Variants of a minibinder against phosphoenolpyruvate--glycerone phosphotransferase

The target is phosphoenolpyruvate--glycerone phosphotransferase from Bacillales.

Target sequence: MAGNQVAILLISHVETLAEGARELLQQANPEVGVYACGGLDGGEIGTSVDRIEAIVKEIDPEDAILIFYDIGSAKMNAEMVQEMYEGRNIAICNAPLIEGGYVATVTAGLGTSSLAKVKREAEEGYSKEG

Starting binder: SAQERLERRFRREFLMMGRAVNDEGRARGWTIEQKREIAAAGVRRLAREMPGITDAEVAEYLRKAERYAV

Folding the sequences together gives this model.
């Protein structure tokens, strides 16, 4: 995977939920980078800015990132990461994690799709205000 | 613009406050309701410190504080 792609980052309060979603969405296109982040140290339920940041650092720095979240503070923590990486092309998608994430993964795999286009396609027909 | 800079500052302060409330609430075993009350008080404090933020914006941040306590 060369840079200038849109990576899909899935955030959940539950580690195994995030990873399960990643496995499912990866089926949409094996060439799209799909990443999961969930839970806290020790397997506790929650989200962590530090853990999200660690995943962002693993993603090709030339790739854009579209973040999906489950509920509540997951969106807040995604917003914090977005603020911390102001110069990085990061957007937060308000479409449902699974349905929107699947559309985003398909759209990201269509060659030169921009971050804005991938986010818009995932959000079309869905409305989730977090 | 000066208004845009003020709004970005408010957002940053809100996010830092919200993270701190959730972290401390987890450490101390606060309920969701306790976190919501403390975060809402934080939003109102930030609004007093930054009076250029509109009432409509403050209301939106109060709704965010309620949602983000989960």
């Amino acid at each position: 995977m060369a840079g200038n792609q849109v990576a899909i980052l899935l955030i959940s309060h539950v580690e195994t939920l995030a990873e399960g979603a990643r496995e499912l969405l990866q089926q949409a296109n094996p060439e799209v980078g799909v990443y999961a982040c969930g839970g806290l140290d020790g397997g506790e339920i929650g989200t962590s800015v530090d853990r999200i940041e660690a995943i962002v650092k693993e993603i090709d720095p030339e790739d854009a990132i579209l973040i999906f979240y489950d509920i509540g503070s997951a969106k807040m923590n995604a917003e914090m990461v977005q603020e911390m990486y102001e110069g990085r092309n990061i957007a937060i998608c308000n479409a449902p994690l699974i349905e929107g994430g699947y559309v985003a993964t398909v759209t990201a795999g269509l060659g030169t799709s921009s971050l804005a286009k991938v986010k818009r396609e995932a959000e079309e027909g869905y409305s989730k205000e977090g | 613009s000066a208004q845009e800079r003020l709004e970005r500052r408010f957002r940053r302060e809100f996010l830092m406050m919200g993270r701190a409330v959730n972290d401390e609430g987890r450490a101390r075993g606060w309920t969701i309701e306790q976190k919501r009350e403390i975060a809402a008080a934080g939003v109102r404090r930030l609004a007093r410190e930054m009076p250029g933020i509109t009432d409509a914006e403050v209301a939106e941040y109060l709704r965010k504080a309620e949602r983000y306590a989960v």

All structures and effects on binding described here are computed predictions, not laboratory measurements.

What does Y68Q do to the binder, whose Tyr68 in helix 3 lies against the target's Lys75, Met76 and Glu79 and hydrogen-bonds to that glutamate?

Result: Computed binding goes down sharply, and the variant has no reliable pose. Glutamine can form hydrogen bonds, but probably cannot replace the ring's broad packing surface.

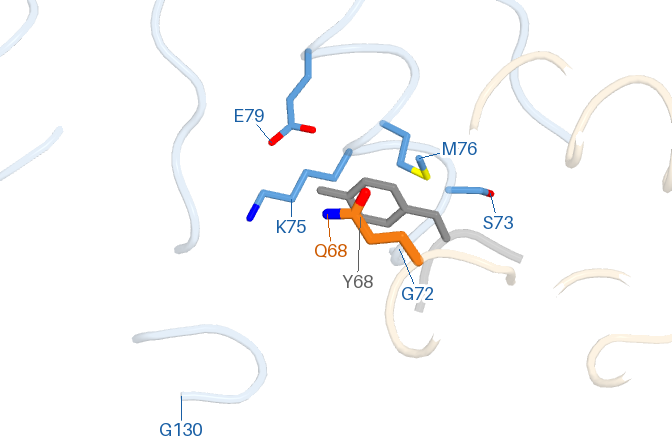
Y68Q near target Lys75, Met76 and Glu79, with the old side chain gray, the new one orange and target residues blue. In every panel, a dashed line is a polar contact in that particular model; the text counts only contacts that most of the models share.

What about R19V/R67F? Arg19 in helix 1 rests on target Val49 and Met80, while Arg67 in helix 3 hydrogen-bonds to the backbone of target Gly130.

Result: The pair comes out far ahead in the prediction and becomes the current lead. Val19 touches the target's Val49, Met80 and now Met76, and Phe67 meets its Gly72 and Lys75. Binder Asn22 also gains contact with Met76. Valine plausibly suits this hydrophobic patch better than charged arginine, though either replacement could drive the gain.

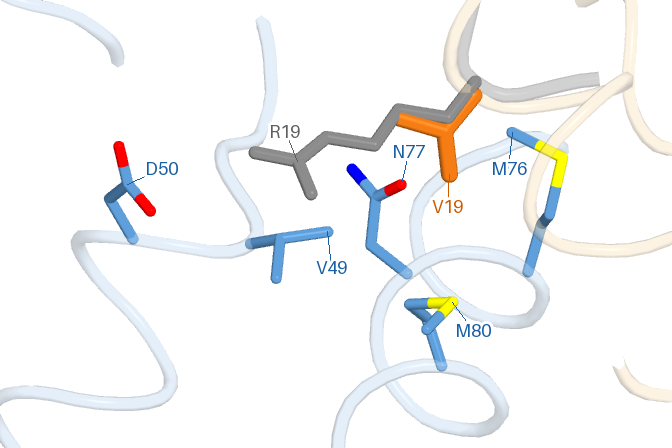
R19V beside target Val49, Met76 and Met80.

How does Y68F fare, removing only the hydroxyl through which Tyr68 bonds to target Glu79?

Result: It is strongly disfavored by the calculation, which cannot place the binder with confidence. Since the ring remains, the hydrogen bond appears to matter in its own right.

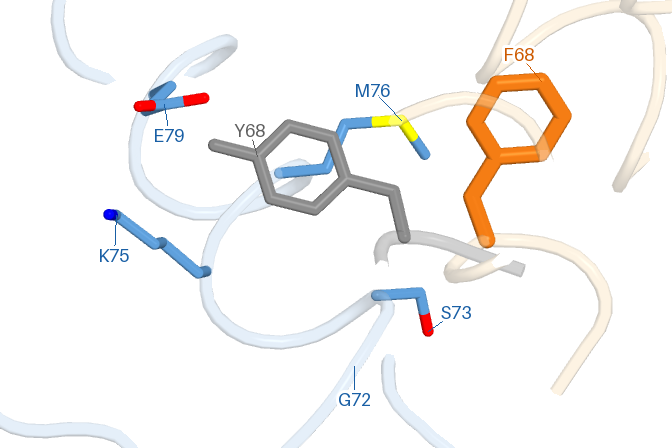
Y68F near target Lys75, Met76 and Glu79.

What follows from R8N/N22D in helix 1, where Arg8 forms a salt bridge with target Glu86 and Asn22 leans on target Met76?

Result: The variant is predicted to be highly deleterious, with no dependable pose. Both replacements make the binder more negative, which may be a poor match for an acidic target helix.

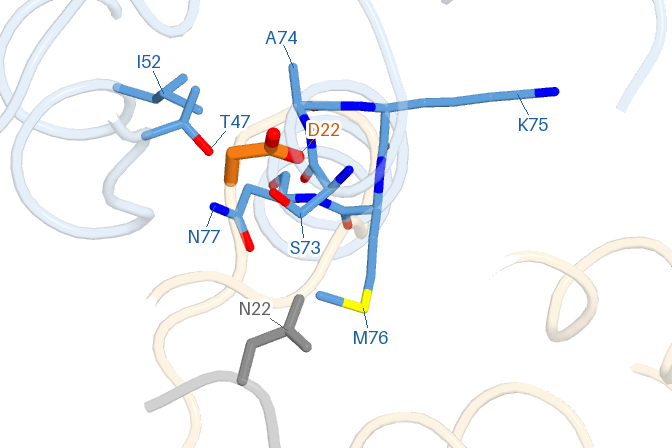
N22D, overlaid on the earlier design's pose, near target Thr47, Ser73 and Met76.

What happens with L15K/G18I, also in helix 1? Leu15 packs against the target's Glu79 and Met80, and Gly18 just grazes its Met76.

Result: This pair falls far behind the current lead in the prediction, and its placement is uncertain. Lysine may bury a charge beside methionine, or isoleucine may crowd a gap that accommodates glycine.

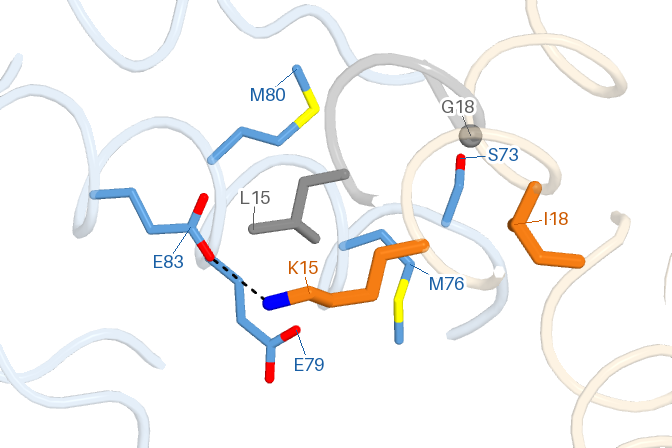
L15K/G18I with target Met76, Glu79 and Met80.

And R8N/N22S, which again alters the Arg8 bridge to target Glu86 and the Asn22 contact with target Met76?

Result: Computed binding goes down. Asn8 has no lasting contact, and Ser22 only brushes target Ser73 and Met76. The loss is milder than with R8N/N22D, so serine seems better tolerated than aspartate at position 22, perhaps because it is uncharged.

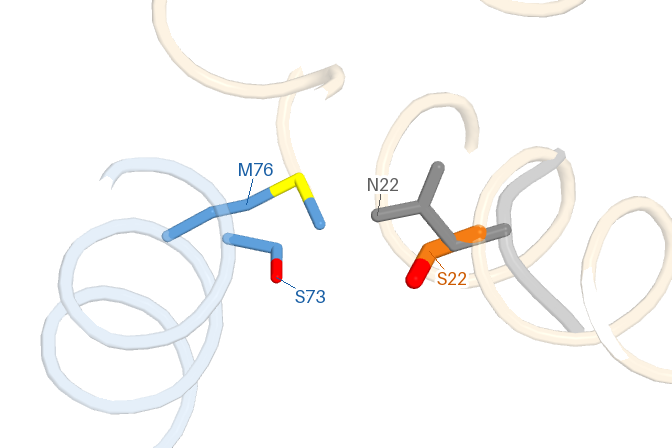
N22S beside target Ser73 and Met76.

How does L15W/Y68S compare, enlarging Leu15 over target Glu79 and Met80 while shrinking Tyr68 over target Lys75, Met76 and Glu79?

Result: It is computed to be very unfavorable, and no trustworthy pose emerges. Losing the tyrosine could be enough to explain this, so little can be concluded about tryptophan.

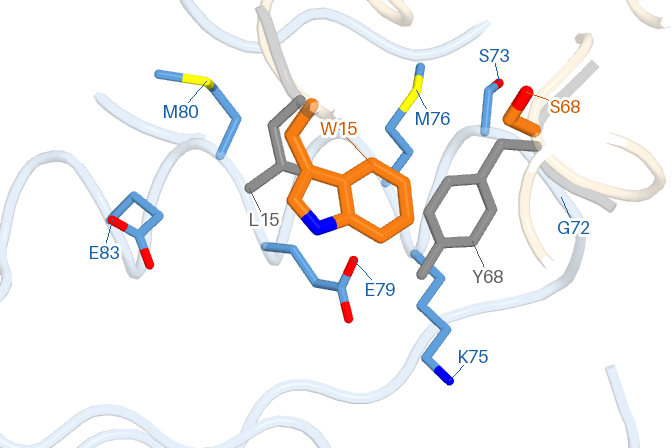
L15W/Y68S, overlaid on the earlier design's pose, near target Lys75, Met76, Glu79 and Met80.

What is the effect of R12A/V19L? In helix 1, Arg12 forms a salt bridge with target Glu83, and Val19 sits among target Val49, Met76 and Met80.

Result: The calculation disfavors it by a wide margin. Leu19 keeps the same partners, but Ala12 hardly reaches Glu83, and binder Met16 and Asn22 lose their packing on target Met80 and Met76, respectively. New salt bridges from binder Arg11 and Lys64 to target Glu79 do not compensate, nor does Phe67 meeting target Tyr69. The lost Arg12 bridge may be responsible, or the larger leucine may displace its neighbors.

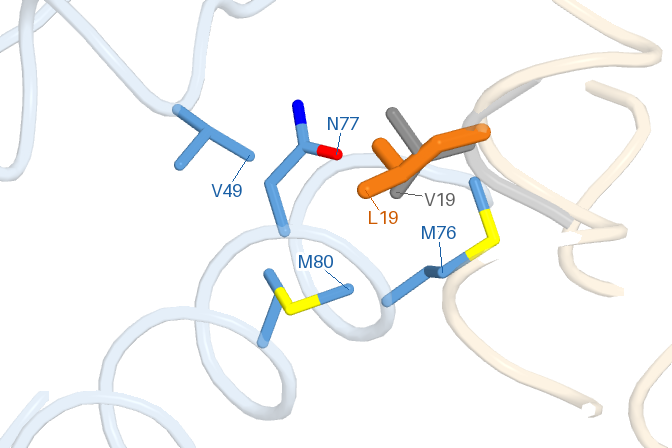
V19L among target Val49, Met76 and Met80.

What does V70S do at the binder's tail, where Val70 contacts target Ile71 and its backbone hydrogen-bonds to target Ser73?

Result: The replacement is predicted to be deleterious. Ser70 loses both interactions and merely skims target Gly72. Valine's nonpolar contact probably helps hold the backbone in position for its hydrogen bond.

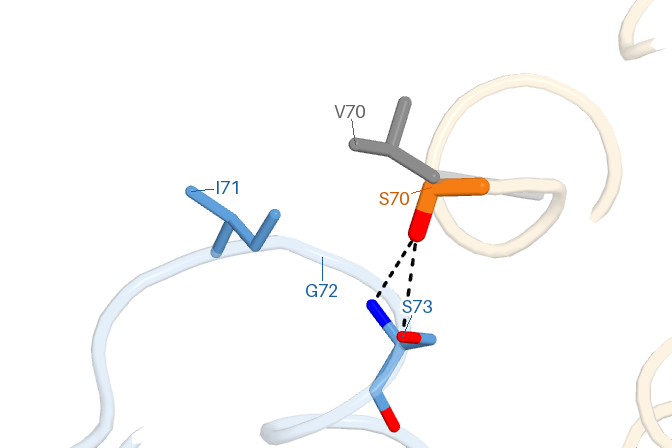
V70S next to target Ile71, Gly72 and Ser73.

Where does R8W/L15F land, putting aromatic rings in place of Arg8, paired with target Glu86, and Leu15, set against target Glu79 and Met80?

Result: Computed binding drops steeply, leaving the pose unresolved. Phenylalanine may fit leucine's space poorly, but its effect cannot be separated from the loss of the arginine.

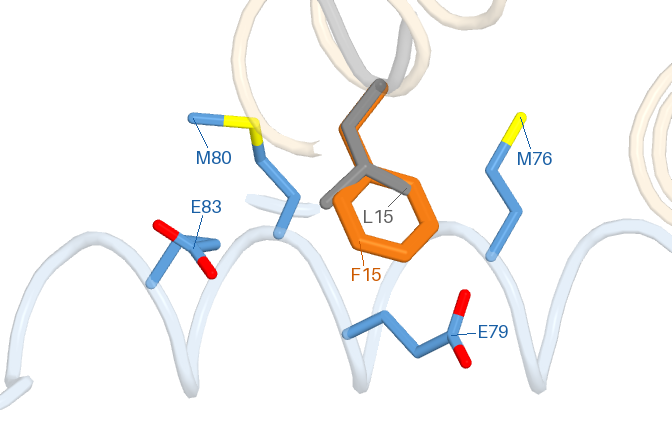
L15F, overlaid on the earlier design's pose, near target Glu79, Met80 and Glu83.

What about R63T/Y68V in helix 3? Arg63 has no persistent target contact, whereas Tyr68 engages target Lys75, Met76 and Glu79.

Result: The variant comes out far behind in the prediction. Thr63 has no steady partner either, and Val68 retains only Met76. Binder Arg11 gains a bridge to target Glu79, and target Met76 picks up binder Leu15 while losing Asn22. The missing ring and hydroxyl are the likelier cause, given the other Tyr68 variants.

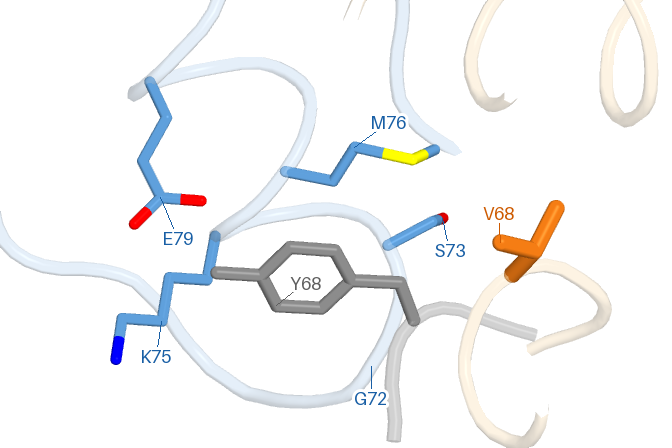
Y68V near target Lys75, Met76 and Glu79.

How does R26N/F67L fare, changing Arg26 in helix 1, which lies on target Leu40, and Phe67, which lies on target Gly72 and Lys75?

Result: It is favored by the calculation and becomes the current lead. Asn26 keeps the Leu40 contact, and both it and Asn22 now hydrogen-bond to the backbone of target Thr47. Leu67 scarcely touches Gly72. Binder Tyr68 gains a backbone-to-backbone bond with target Ser73, while binder Arg11 loses its bond to target Gln82. The added hydrogen bonds plausibly outweigh what is lost.

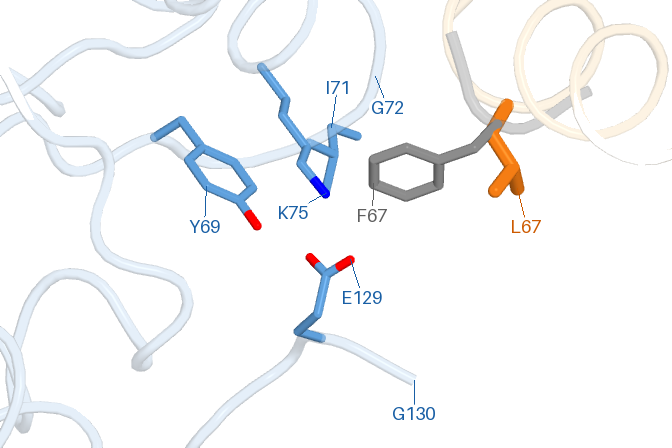
F67L near target Tyr69, Gly72 and Lys75.

What happens with L15A/N26W? Leu15 now contacts the target's Glu79, Met80 and Glu83, and Asn26 its Leu40 and Thr47.

Result: The pair is computed to be strongly unfavorable, with no convincing placement. Alanine may leave a cavity, and tryptophan is unlikely to reproduce the small amide's hydrogen bond.

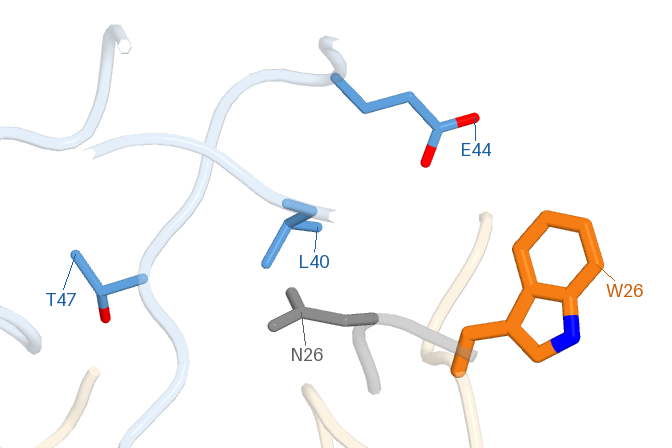
N26W, overlaid on the earlier design's pose, near target Leu40, Glu44 and Thr47.

What does L15V do alone, at the leucine spanning target Glu79, Met80 and Glu83?

Result: Computed binding falls a long way, and the pose is again uncertain. Valine is hydrophobic too, but shorter and branched nearer the backbone, so leucine's reach and shape probably count.

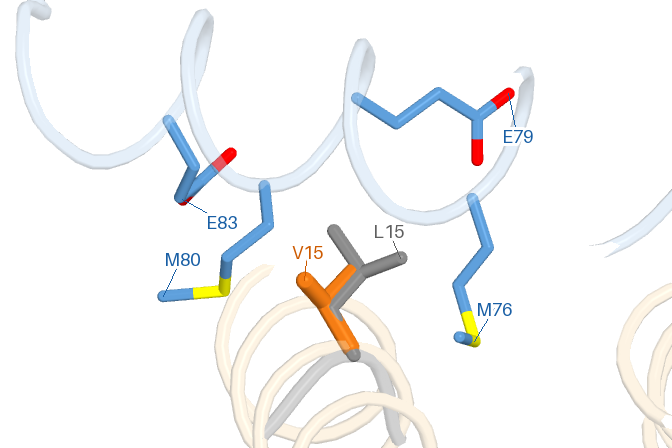
L15V, overlaid on the earlier design's pose, near target Glu79, Met80 and Glu83.

How does L67D compare, placing a negative charge where Leu67 only brushes target Gly72?

Result: The replacement is predicted to be beneficial and joins the current lead. Asp67 makes only glancing contact with target Gly72 and Ser73, so the contacts do not explain the gain.

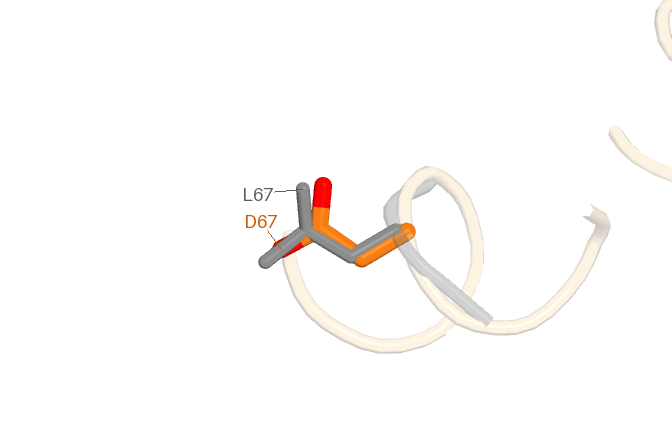
L67D, with no target residue close enough to be drawn.

What comes of R12T, given that Arg12 now rests against target Glu83?

Result: It comes out behind in the prediction, although Thr12 hydrogen-bonds to Glu83 and binder Arg11 and Leu15 gain packing there. A long, positive side chain may suit this acidic surface better.

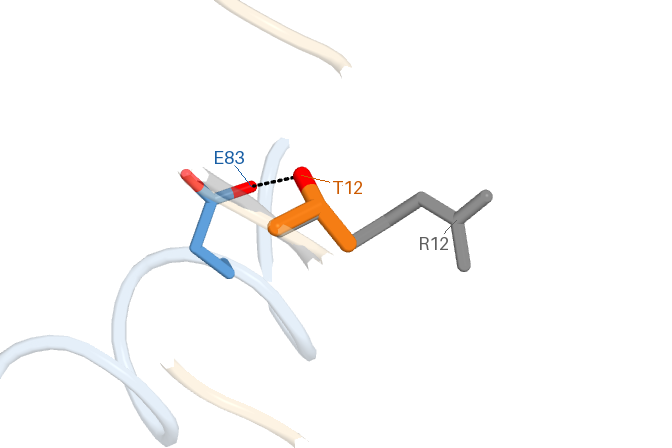
R12T beside target Glu83.

What about N26R, restoring the starting residue where Asn26 touches target Leu40 and bonds to the backbone of target Thr47?

Result: The calculation disfavors it. Arg26 still meets Leu40, and binder Arg8 gains a bridge to target Glu86. However, the bonds from positions 22 and 26 to Thr47 disappear, as does the backbone bond between binder Tyr68 and target Ser73. This single replacement suggests that Asn26 supports the wider hydrogen-bond network.

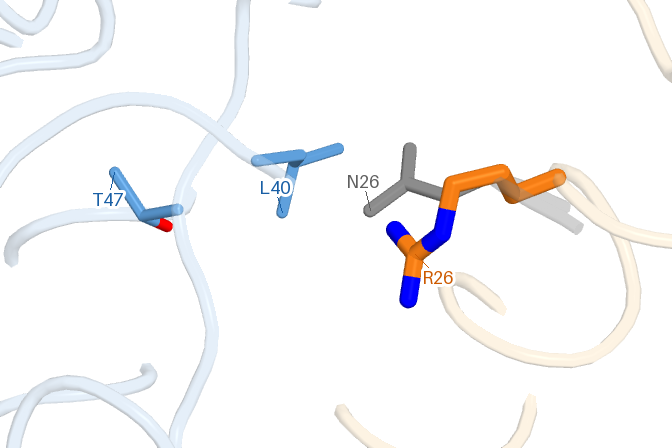
N26R beside target Leu40 and Thr47.

The best design overall carries R19V/R26N/R67D. It is far ahead of the start in the prediction, and its interface is modelled with confidence.

Its sequence: SAQERLERRFRREFLMMGVAVNDEGNARGWTIEQKREIAAAGVRRLAREMPGITDAEVAEYLRKAEDYAV

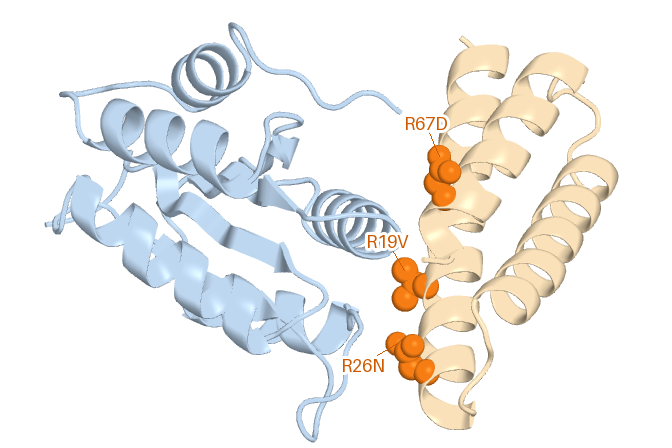
The whole final complex, with the target pale blue, the binder pale orange and side chains that differ from the start as orange spheres.

For this target, the predictions favor a hydrophobic center on binder helix 1: Leu15, Met16 and a compact Val19 together covering the target's Val49, Met76 and Met80. On one side, binder Arg11 and Arg12 face the target's acidic Glu83. On the other, the neutral amides Asn22 and Asn26 bond to the backbone of target Thr47. Binder position 68 calls for tyrosine, with a ring for packing and a hydroxyl for target Glu79, and position 70 for a nonpolar residue such as valine against target Ile71. Aspartate is preferred to leucine at position 67, for reasons that remain unclear.

The predictions argue against replacing Tyr68, shortening Leu15 or Arg12, and placing serine at 70 or arginine at 26. Bulky or charged residues at 15, isoleucine at 18, leucine at 19 and aspartate at 22 also look best avoided, though each appears only alongside another replacement.